The target was a LytTR family DNA-binding domain-containing protein from Caulobacteraceae.

Target sequence: MTRAAARPNCLTVASARGVERVPLCDILAVVGADDYVELRLRKGRRLLHAARLDRLEAELPSVFLRVHRSVIANLAHARGFEREDGRNRLLMDEGLPLPISRSRVSAVRDALDDRAVVEPAST

Starting nanobody, numbered sequentially along the chain: QVQLQESGGGLVQAGGSLRLSCAASGTIYRIIAMGWYRQAPGKERELVASIFRSGYTIYADSVKGRFTISRDNAKNTVYLQMNSLKPEDTAVYYCAVNGIGDPDSGEYNFYWGQGTQVTVSS

Folding the sequences together gives this model.
């Protein structure tokens, strides 16, 4: 019989100032280009990380869901889903909007449990 | 504090089946996802399957069609039915729970079990 031990998960980020261990719960989103990503953290912090988005997608827990070709969202921080001007957006904590690719809308909606679709603002 | 009780591992012949289970208890404010990861000797831990509170499921490509994840919300228990097992499935399987508290609290929200060995012989 095994018993769980609580184990905090961090992402190790190398920067110009050295190495920082970033708690996963502090990451709202990962926004990327080919060789670098920008971590969007709680309290408006942003960090650059020398990593590829597809590798981070494979390594991060499943609640970090690829929502757009250039965006991974931490669904623990998702508030809801909105449609505005023909575009689909994921609404995150702290007012951070993230784009959702059309091909990923169903997966994102299915992963959001009772965090319901947010009514879009008027045009 | 969170406790995870894993069971169902063991030794099985190729082509056989096993069913893993994991029950979560303790002070978890809200479970968003539960699932399994596995780690073979000398390799990195990888996702096997996860199920969200909503019922949405994610599977690694290597197990699709052979493994099925399911959940009993009343018991905070997740199950992994593993069919058509292959020697490549040999690994320690870890139950994982992503629980979340208040979105602004910064509380730790990802928990691992201690692992159960699955060995698939040729």
């Amino acid at each position: 019989m095994t018993r769980a031990a609580a184990r905090p998960n961090c992402l190790t980020v190398a920067s110009a100032r050295g190495v920082e261990r970033v708690p996963l719960c502090d990451i709202l989103a990962v926004v990327g280009a080919d060789d670098y990503v920008e971590l969007r953290l709680r309290k408006g912090r942003r960090l650059l990380h020398a990593a590829r988005l597809d590798r981070l997608e494979a390594e991060l827990p499943s609640v970090f869901l690829r929502v757009h070709r250039s965006v991974i969202a931490n669904l623990a921080h998702a508030r809801g889903f909105e449609r505005e001007d023909g575009r689909n957006r994921l609404l995150m904590d702290e007012g951070l909007p993230l784009p959702i690719s059309r091909s990923r809308v169903s997966a994102v909606r299915d992963a959001l449990d009772d965090r319901a679709v947010v009514e879009p603002a008027s045009t | 504090q969170v406790q995870l009780q894993e069971s169902g591992g063991g030794l099985v012949q190729a082509g056989g089946s096993l069913r893993l289970s994991c029950a979560a208890s303790g002070t978890i404010y809200r479970i968003i996802a539960m699932g399994w990861y596995r780690q073979a000797p000398g390799k990195e831990r990888e996702l096997v399957a996860s199920i969200f509170r909503s019922g949405y499921t994610i599977y690694a490509d290597s197990v699709k069609g052979r493994f099925t994840i399911s959940r009993d919300n009343a018991k905070n228990t997740v199950y992994l039915q593993m069919n058509s097992l292959k020697p490549e499935d040999t690994a320690v399987y870890y139950c994982a729970v992503n629980g979340i508290g208040d979105p602004d609290s910064g509380e730790y929200n990802f928990y691992w079990g201690q692992g159960t060995q699955v060995t698939v012989s040729s």

All structures and binding effects described here were computed, and none was measured.

The first round changed N to Y at position 98, in the binder's CDR3, and predicted binding was greatly reduced. The asparagine had rested against target V63, whereas the variant could not be placed reliably on the target. The much larger ring may not have fitted these surroundings, and the starting design remained the template.

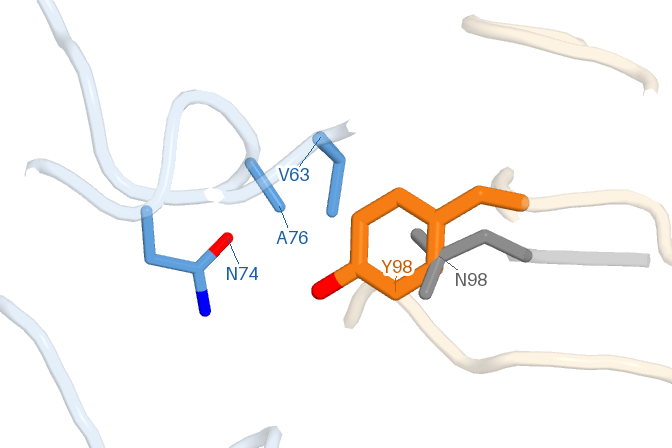
N to Y at position 98 near target V63, N74 and A76, with the old side chain gray, the new one orange and target residues blue. Here and below, any dashes link polar atoms that lie close in one sampled model; some don't hold up in repeat predictions, and the text doesn't count them.

Round two combined I to R at position 32, F to M at position 52 and E to I at position 107, one in each CDR. The set was predicted to be highly damaging. Binder I32 had touched target A76, and binder F52 had covered target V63 and A111, while E107 had no steady partner. No dependable pose emerged, perhaps because those nonpolar contacts were disturbed.

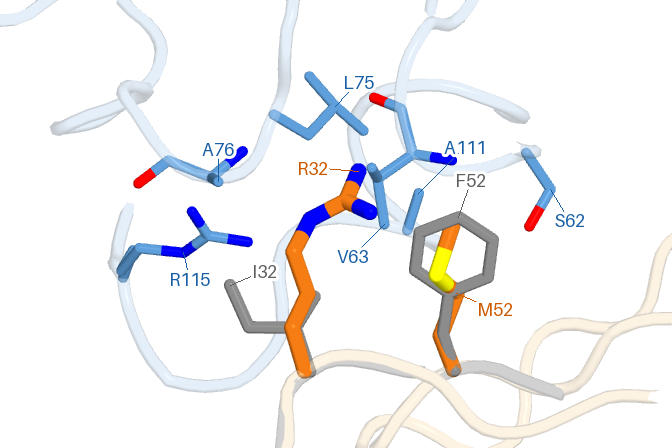
I to R at position 32 and F to M at position 52, overlaid on the template's pose near target V63, A76 and A111.

Round three brought A to N at position 33 in CDR1, with N to Y at position 98 and F to L at position 110 in CDR3. The modelled interface improved greatly, and this became the template. Where alanine had only grazed the target, N33 hydrogen-bonded to target S62. Binder Y98 reached target A76 as well as V63, and L110 kept the contact with target P61 while adding packing and a backbone hydrogen bond to target N9. Since the same tyrosine had fared poorly alone, it apparently needed one or both companions.

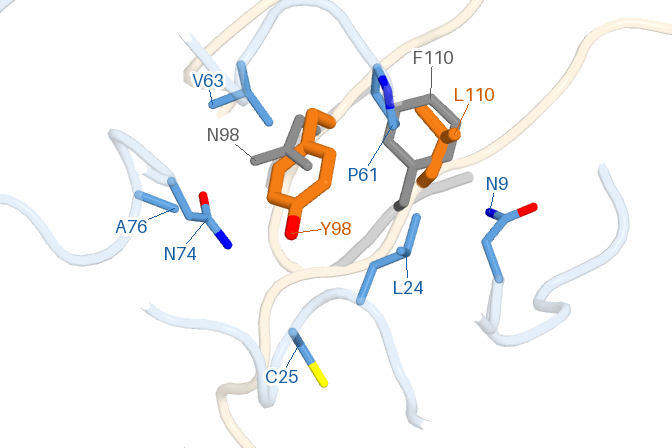
F to L at position 110 and N to Y at position 98, with target N9, P61, V63 and A76.

In round four, E to S at position 107 in CDR3 left predicted binding essentially unchanged. The glutamate's salt bridge to target R42 disappeared and serine found no lasting partner, suggesting that the bridge contributed little. The substitution was not kept.

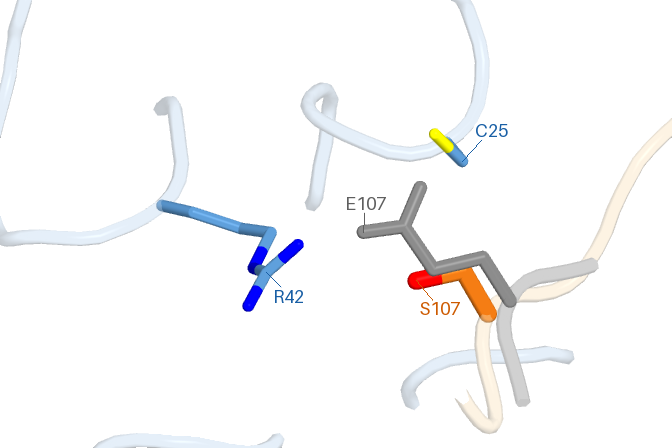
E to S at position 107, with target C25 and R42.

Round five tried F to A at position 52 in CDR2, which was far inferior by the score. The ring had lain against target V63, L75 and A111, and without it no reliable pose was found. A methyl group was probably too small to cover this hydrophobic patch.

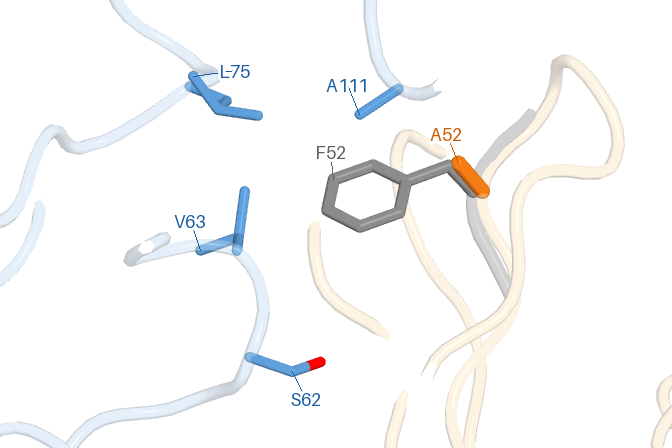
F to A at position 52, overlaid on the template's pose near target V63, L75 and A111.

Round six, Y to K at position 56 in CDR2, sharply reduced predicted binding. Tyrosine had packed against target A107, D110 and A111, and the variant's placement was uncertain. Lysine could in principle pair with the aspartate, but a flexible, charged chain seemed a poor replacement for a broad ring.

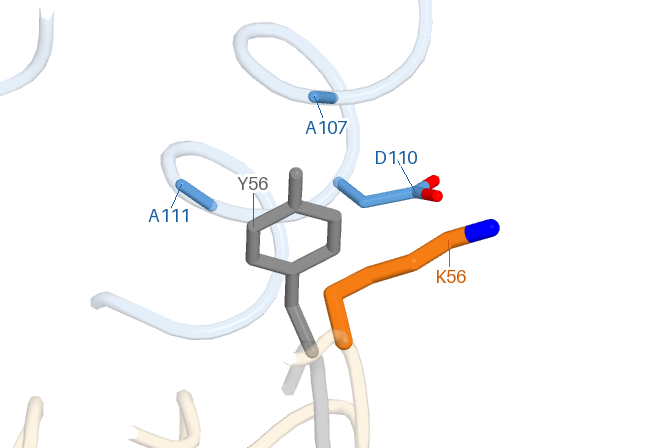
Y to K at position 56, with target A107, D110 and A111.

Round seven made Y to S at position 56, Y to S at position 98 and Y to K at position 108, across CDR2 and CDR3. Together they were predicted to be severely damaging. Binder Y56 had covered the target helix around A107, while Y98 and Y108 both met target A76. Removing so much aromatic surface plausibly explained why no convincing pose remained.

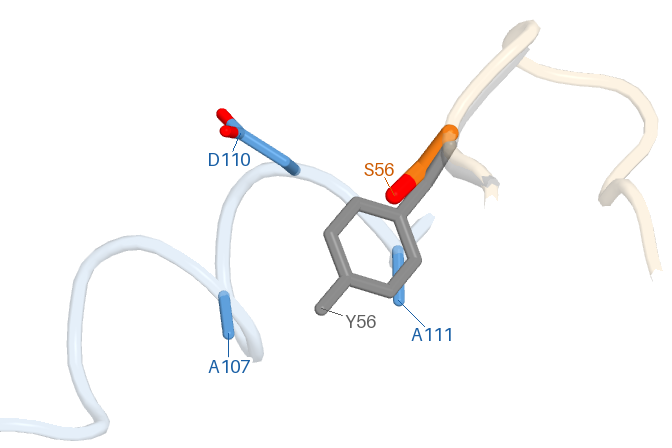
Y to S at position 56, overlaid on the template's pose near target A107, D110 and A111.

In the same loops, round eight joined S to N at position 54, Y to F at position 98 and Y to M at position 108. The variant was far inferior by the score. Binder S54 had hydrogen-bonded to the backbone of target D110, and both tyrosines had leaned on target A76. With no trustworthy pose, the loss could not be traced to one substitution.

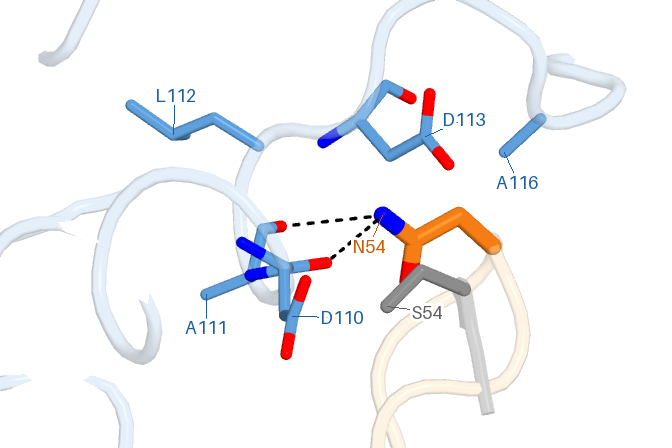
S to N at position 54, with target D110, A111 and D113.

Round nine introduced Y to W at position 56 and I to R at position 58 in CDR2, plus Y to F at position 98. Predicted binding was reduced. Both new rings kept the old contacts, with W56 adding target L65 and F98 adding target C25. Binder R58 met target L65 and hydrogen-bonded to the backbone of target S62, which isoleucine had only brushed. The pose shifted, and binder R53 gained a salt bridge to target D114. These added contacts did not explain the decline.

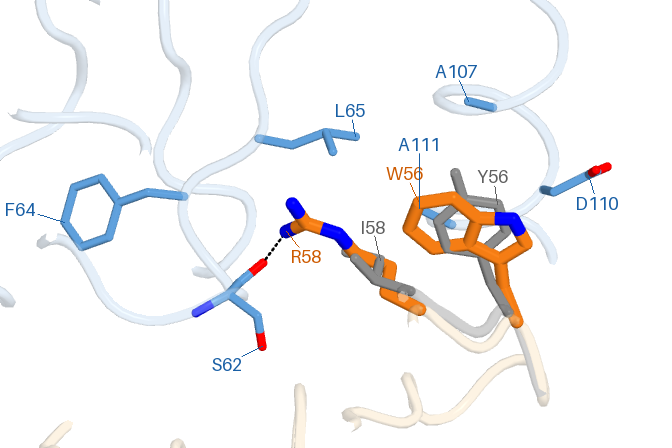
Y to W at position 56 and I to R at position 58, with target S62, L65, A107 and D110.

With Y to M at position 98 in round ten, the modelled interface deteriorated markedly. Methionine held target V63 but lost A76, and binder I32 came away from target V63. A new salt bridge from binder R53 to target D114 did not compensate. In this template, the tyrosine appeared to matter in its own right, possibly by spanning neighbouring nonpolar residues.

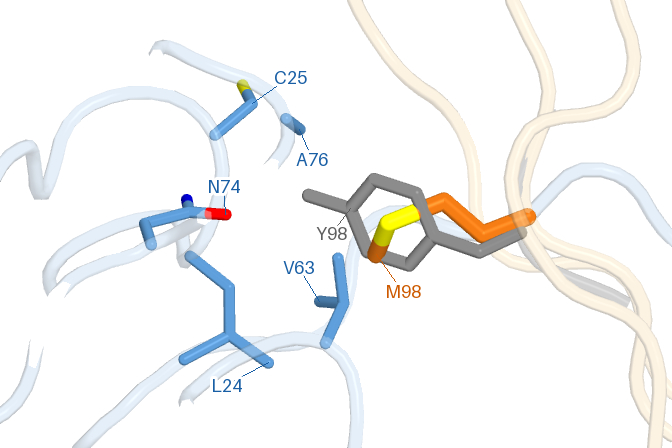
Y to M at position 98, with target C25, V63 and A76.

Round eleven combined F to E at position 52 and Y to F at position 56 with N to Y at position 109 in CDR3. Predicted binding fell steeply, and no credible pose was found. Binder N109 had only skimmed target P8, whereas both CDR2 rings had sat on target A111. A carboxylate facing that hydrophobic patch was a likely cause, though it was not tested alone.

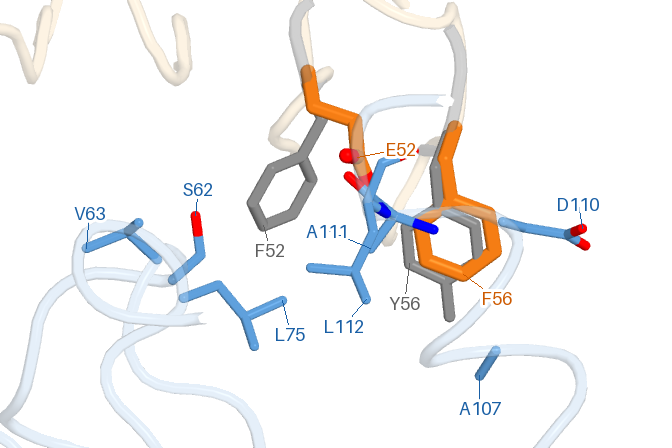
F to E at position 52 and Y to F at position 56, overlaid on the template's pose near target V63, L75, D110 and A111.

Round twelve stayed within CDR3, with Y to F at position 98, E to R at position 107 and L to F at position 110. This was predicted to be very damaging, and the pose became uncertain. Arginine put a like charge where glutamate had paired with target R42, and phenylalanine restored bulk beside target N9 and P61. As in round one, rings at both binder positions 98 and 110 may have crowded each other.

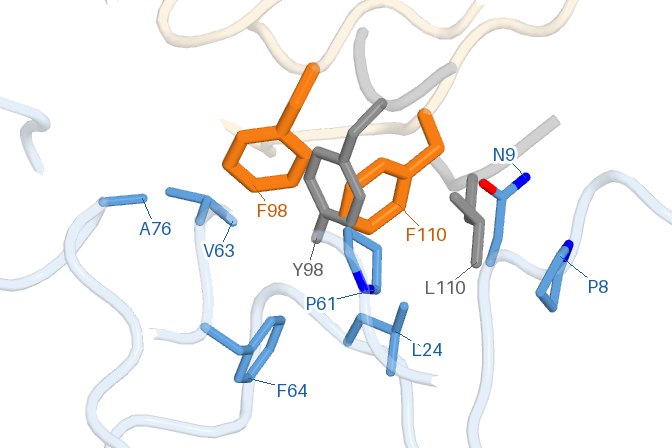
L to F at position 110 and Y to F at position 98, with target N9, P61, V63 and A76.

In round thirteen, F to L at position 52 was far inferior by the score. Leucine preserved the nonpolar character facing target V63, L75 and A111, yet gave no reliable pose. The patch seemed to need the size or flat shape of the ring as well.

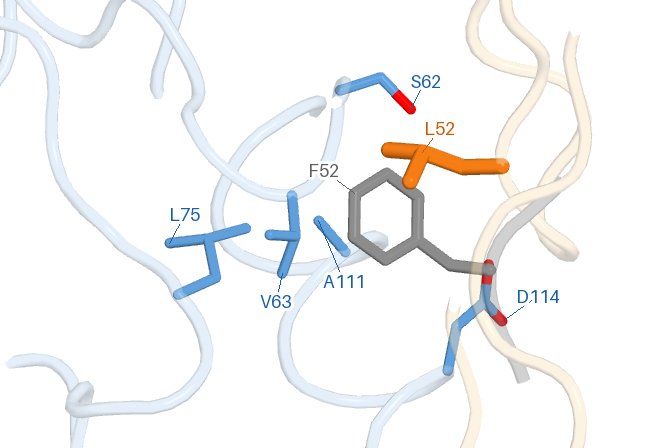
F to L at position 52, with target V63, L75 and A111.

Round fourteen changed N to D at position 33, Y to E at position 56 and I to T at position 58, across CDR1 and CDR2. Predicted binding was greatly reduced, with no settled pose. Aspartate lacked the amide that had bonded to target S62, and glutamate replaced a ring with negative charge beside target D110. Either could have hurt, while binder I58 had made little contact to lose.

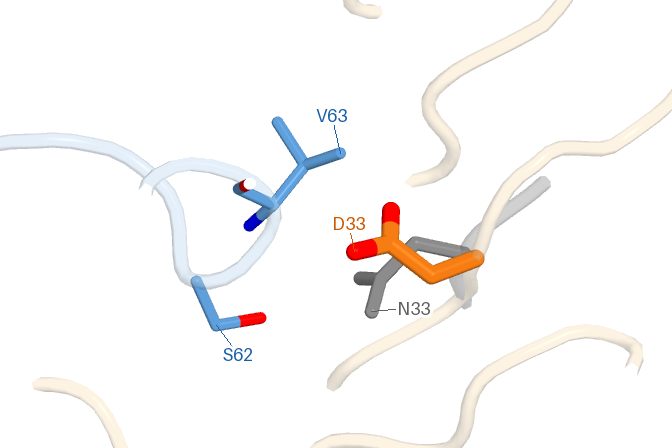
N to D at position 33, overlaid on the template's pose near target S62 and V63.

Round fifteen made Y to H at position 98, Y to F at position 108 and Y to L at position 111, all in CDR3. The modelled interface deteriorated badly. In a shifted pose, H98 touched target P61 and V63 but lost A76, F108 spread from target A76 onto C25 and V63, and L111 lost the contact with target A6. Binder E107 also parted from target R42, and binder R30 came near target R115, a possible repulsion. No single cause could be separated.

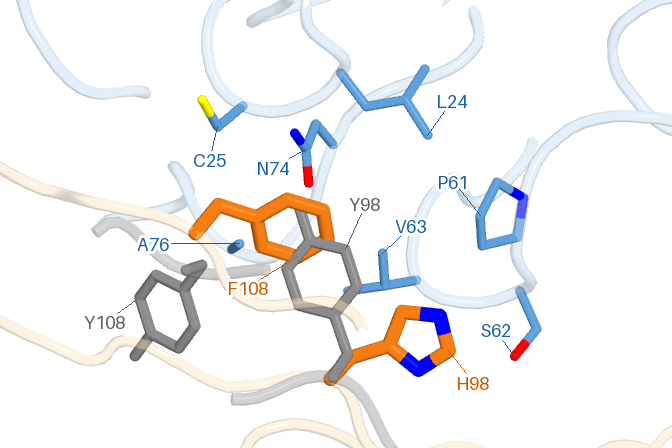
Y to H at position 98 and Y to F at position 108, with target C25, P61, V63 and A76.

Round sixteen tried F to P at position 52, Y to L at position 56 and L to Y at position 110. The combination was predicted to be strongly damaging and could not be placed with confidence. It removed both CDR2 rings from around target A111 and put a larger side chain by target N9 and P61. Proline may also have distorted the loop.

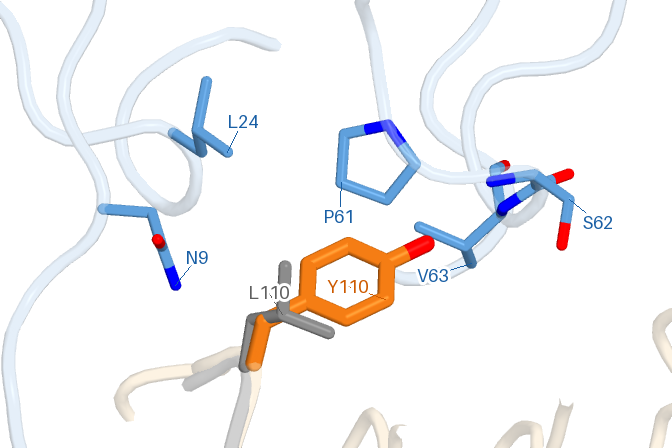
L to Y at position 110, overlaid on the template's pose near target N9 and P61.

Round seventeen, N to W at position 109 in CDR3, was predicted to be advantageous and gave the new template. Asparagine had grazed target P8, and tryptophan only grazed target C25, so the benefit was probably indirect. Binder N33 gained packing on target V63, binder Y98 reached target C25, and binder G106 formed a backbone hydrogen bond to target R42. Meanwhile, binder I32, E107 and L110 lost their contacts with target V63, R42 and P61, respectively.

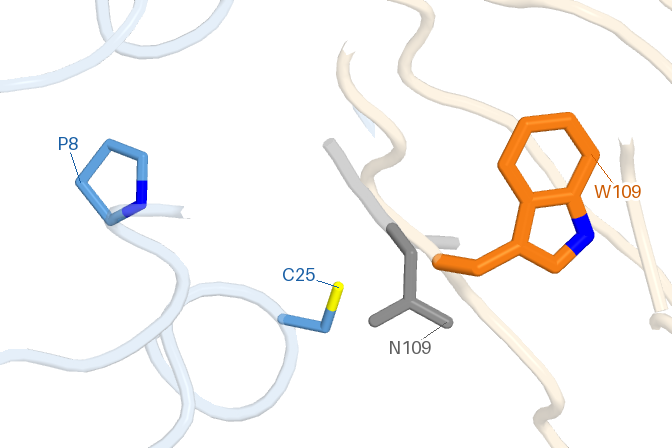
N to W at position 109, with target P8 and C25.

That design was the best overall, far superior to the start by the score. It carried A to N at position 33, N to Y at position 98, N to W at position 109 and F to L at position 110, and its interface was predicted with confidence.

Final nanobody: QVQLQESGGGLVQAGGSLRLSCAASGTIYRIINMGWYRQAPGKERELVASIFRSGYTIYADSVKGRFTISRDNAKNTVYLQMNSLKPEDTAVYYCAVYGIGDPDSGEYWLYWGQGTQVTVSS

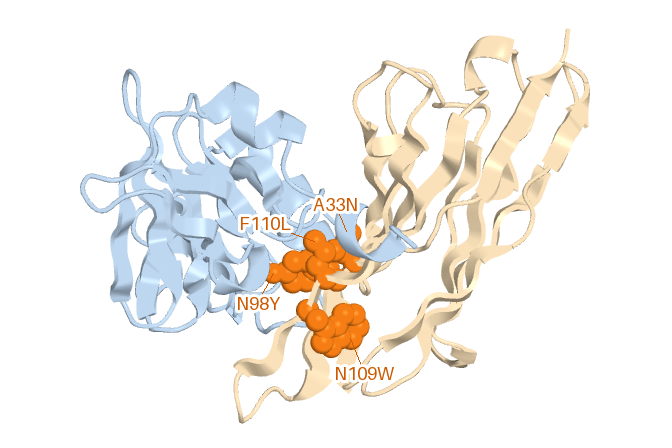
The whole final complex, with the target pale blue, the binder pale orange and side chains that differ from the start as orange spheres.

Overall, the predictions favored aromatic rings on the target's nonpolar patches: binder F52 on V63, L75 and A111, binder Y56 along A107, D110 and A111, and binder Y98 across C25, V63 and A76. In the final model, Y98 also hydrogen-bonded to target N74, and binder Y108 packed nearby while bonding to target D93, roles suited to a ring with a hydroxyl. Y98 was favored in the company of asparagine at binder position 33, bonding to target S62, and leucine at position 110, beside target N9. Tryptophan at position 109 helped despite little direct contact. Around these, the untested framework residues Y37 and W112 hydrogen-bonded to target S62 and N9, respectively.

The predictions argued against smaller side chains at binder position 52, charge at position 56, and methionine in place of Y98. With less certainty, they also disfavored rings at both positions 98 and 110. The salt bridge from binder E107 appeared dispensable, and extra contacts did not guarantee a gain. What the models favored most was well-fitted aromatic packing, supported by neutral hydrogen-bonding side chains.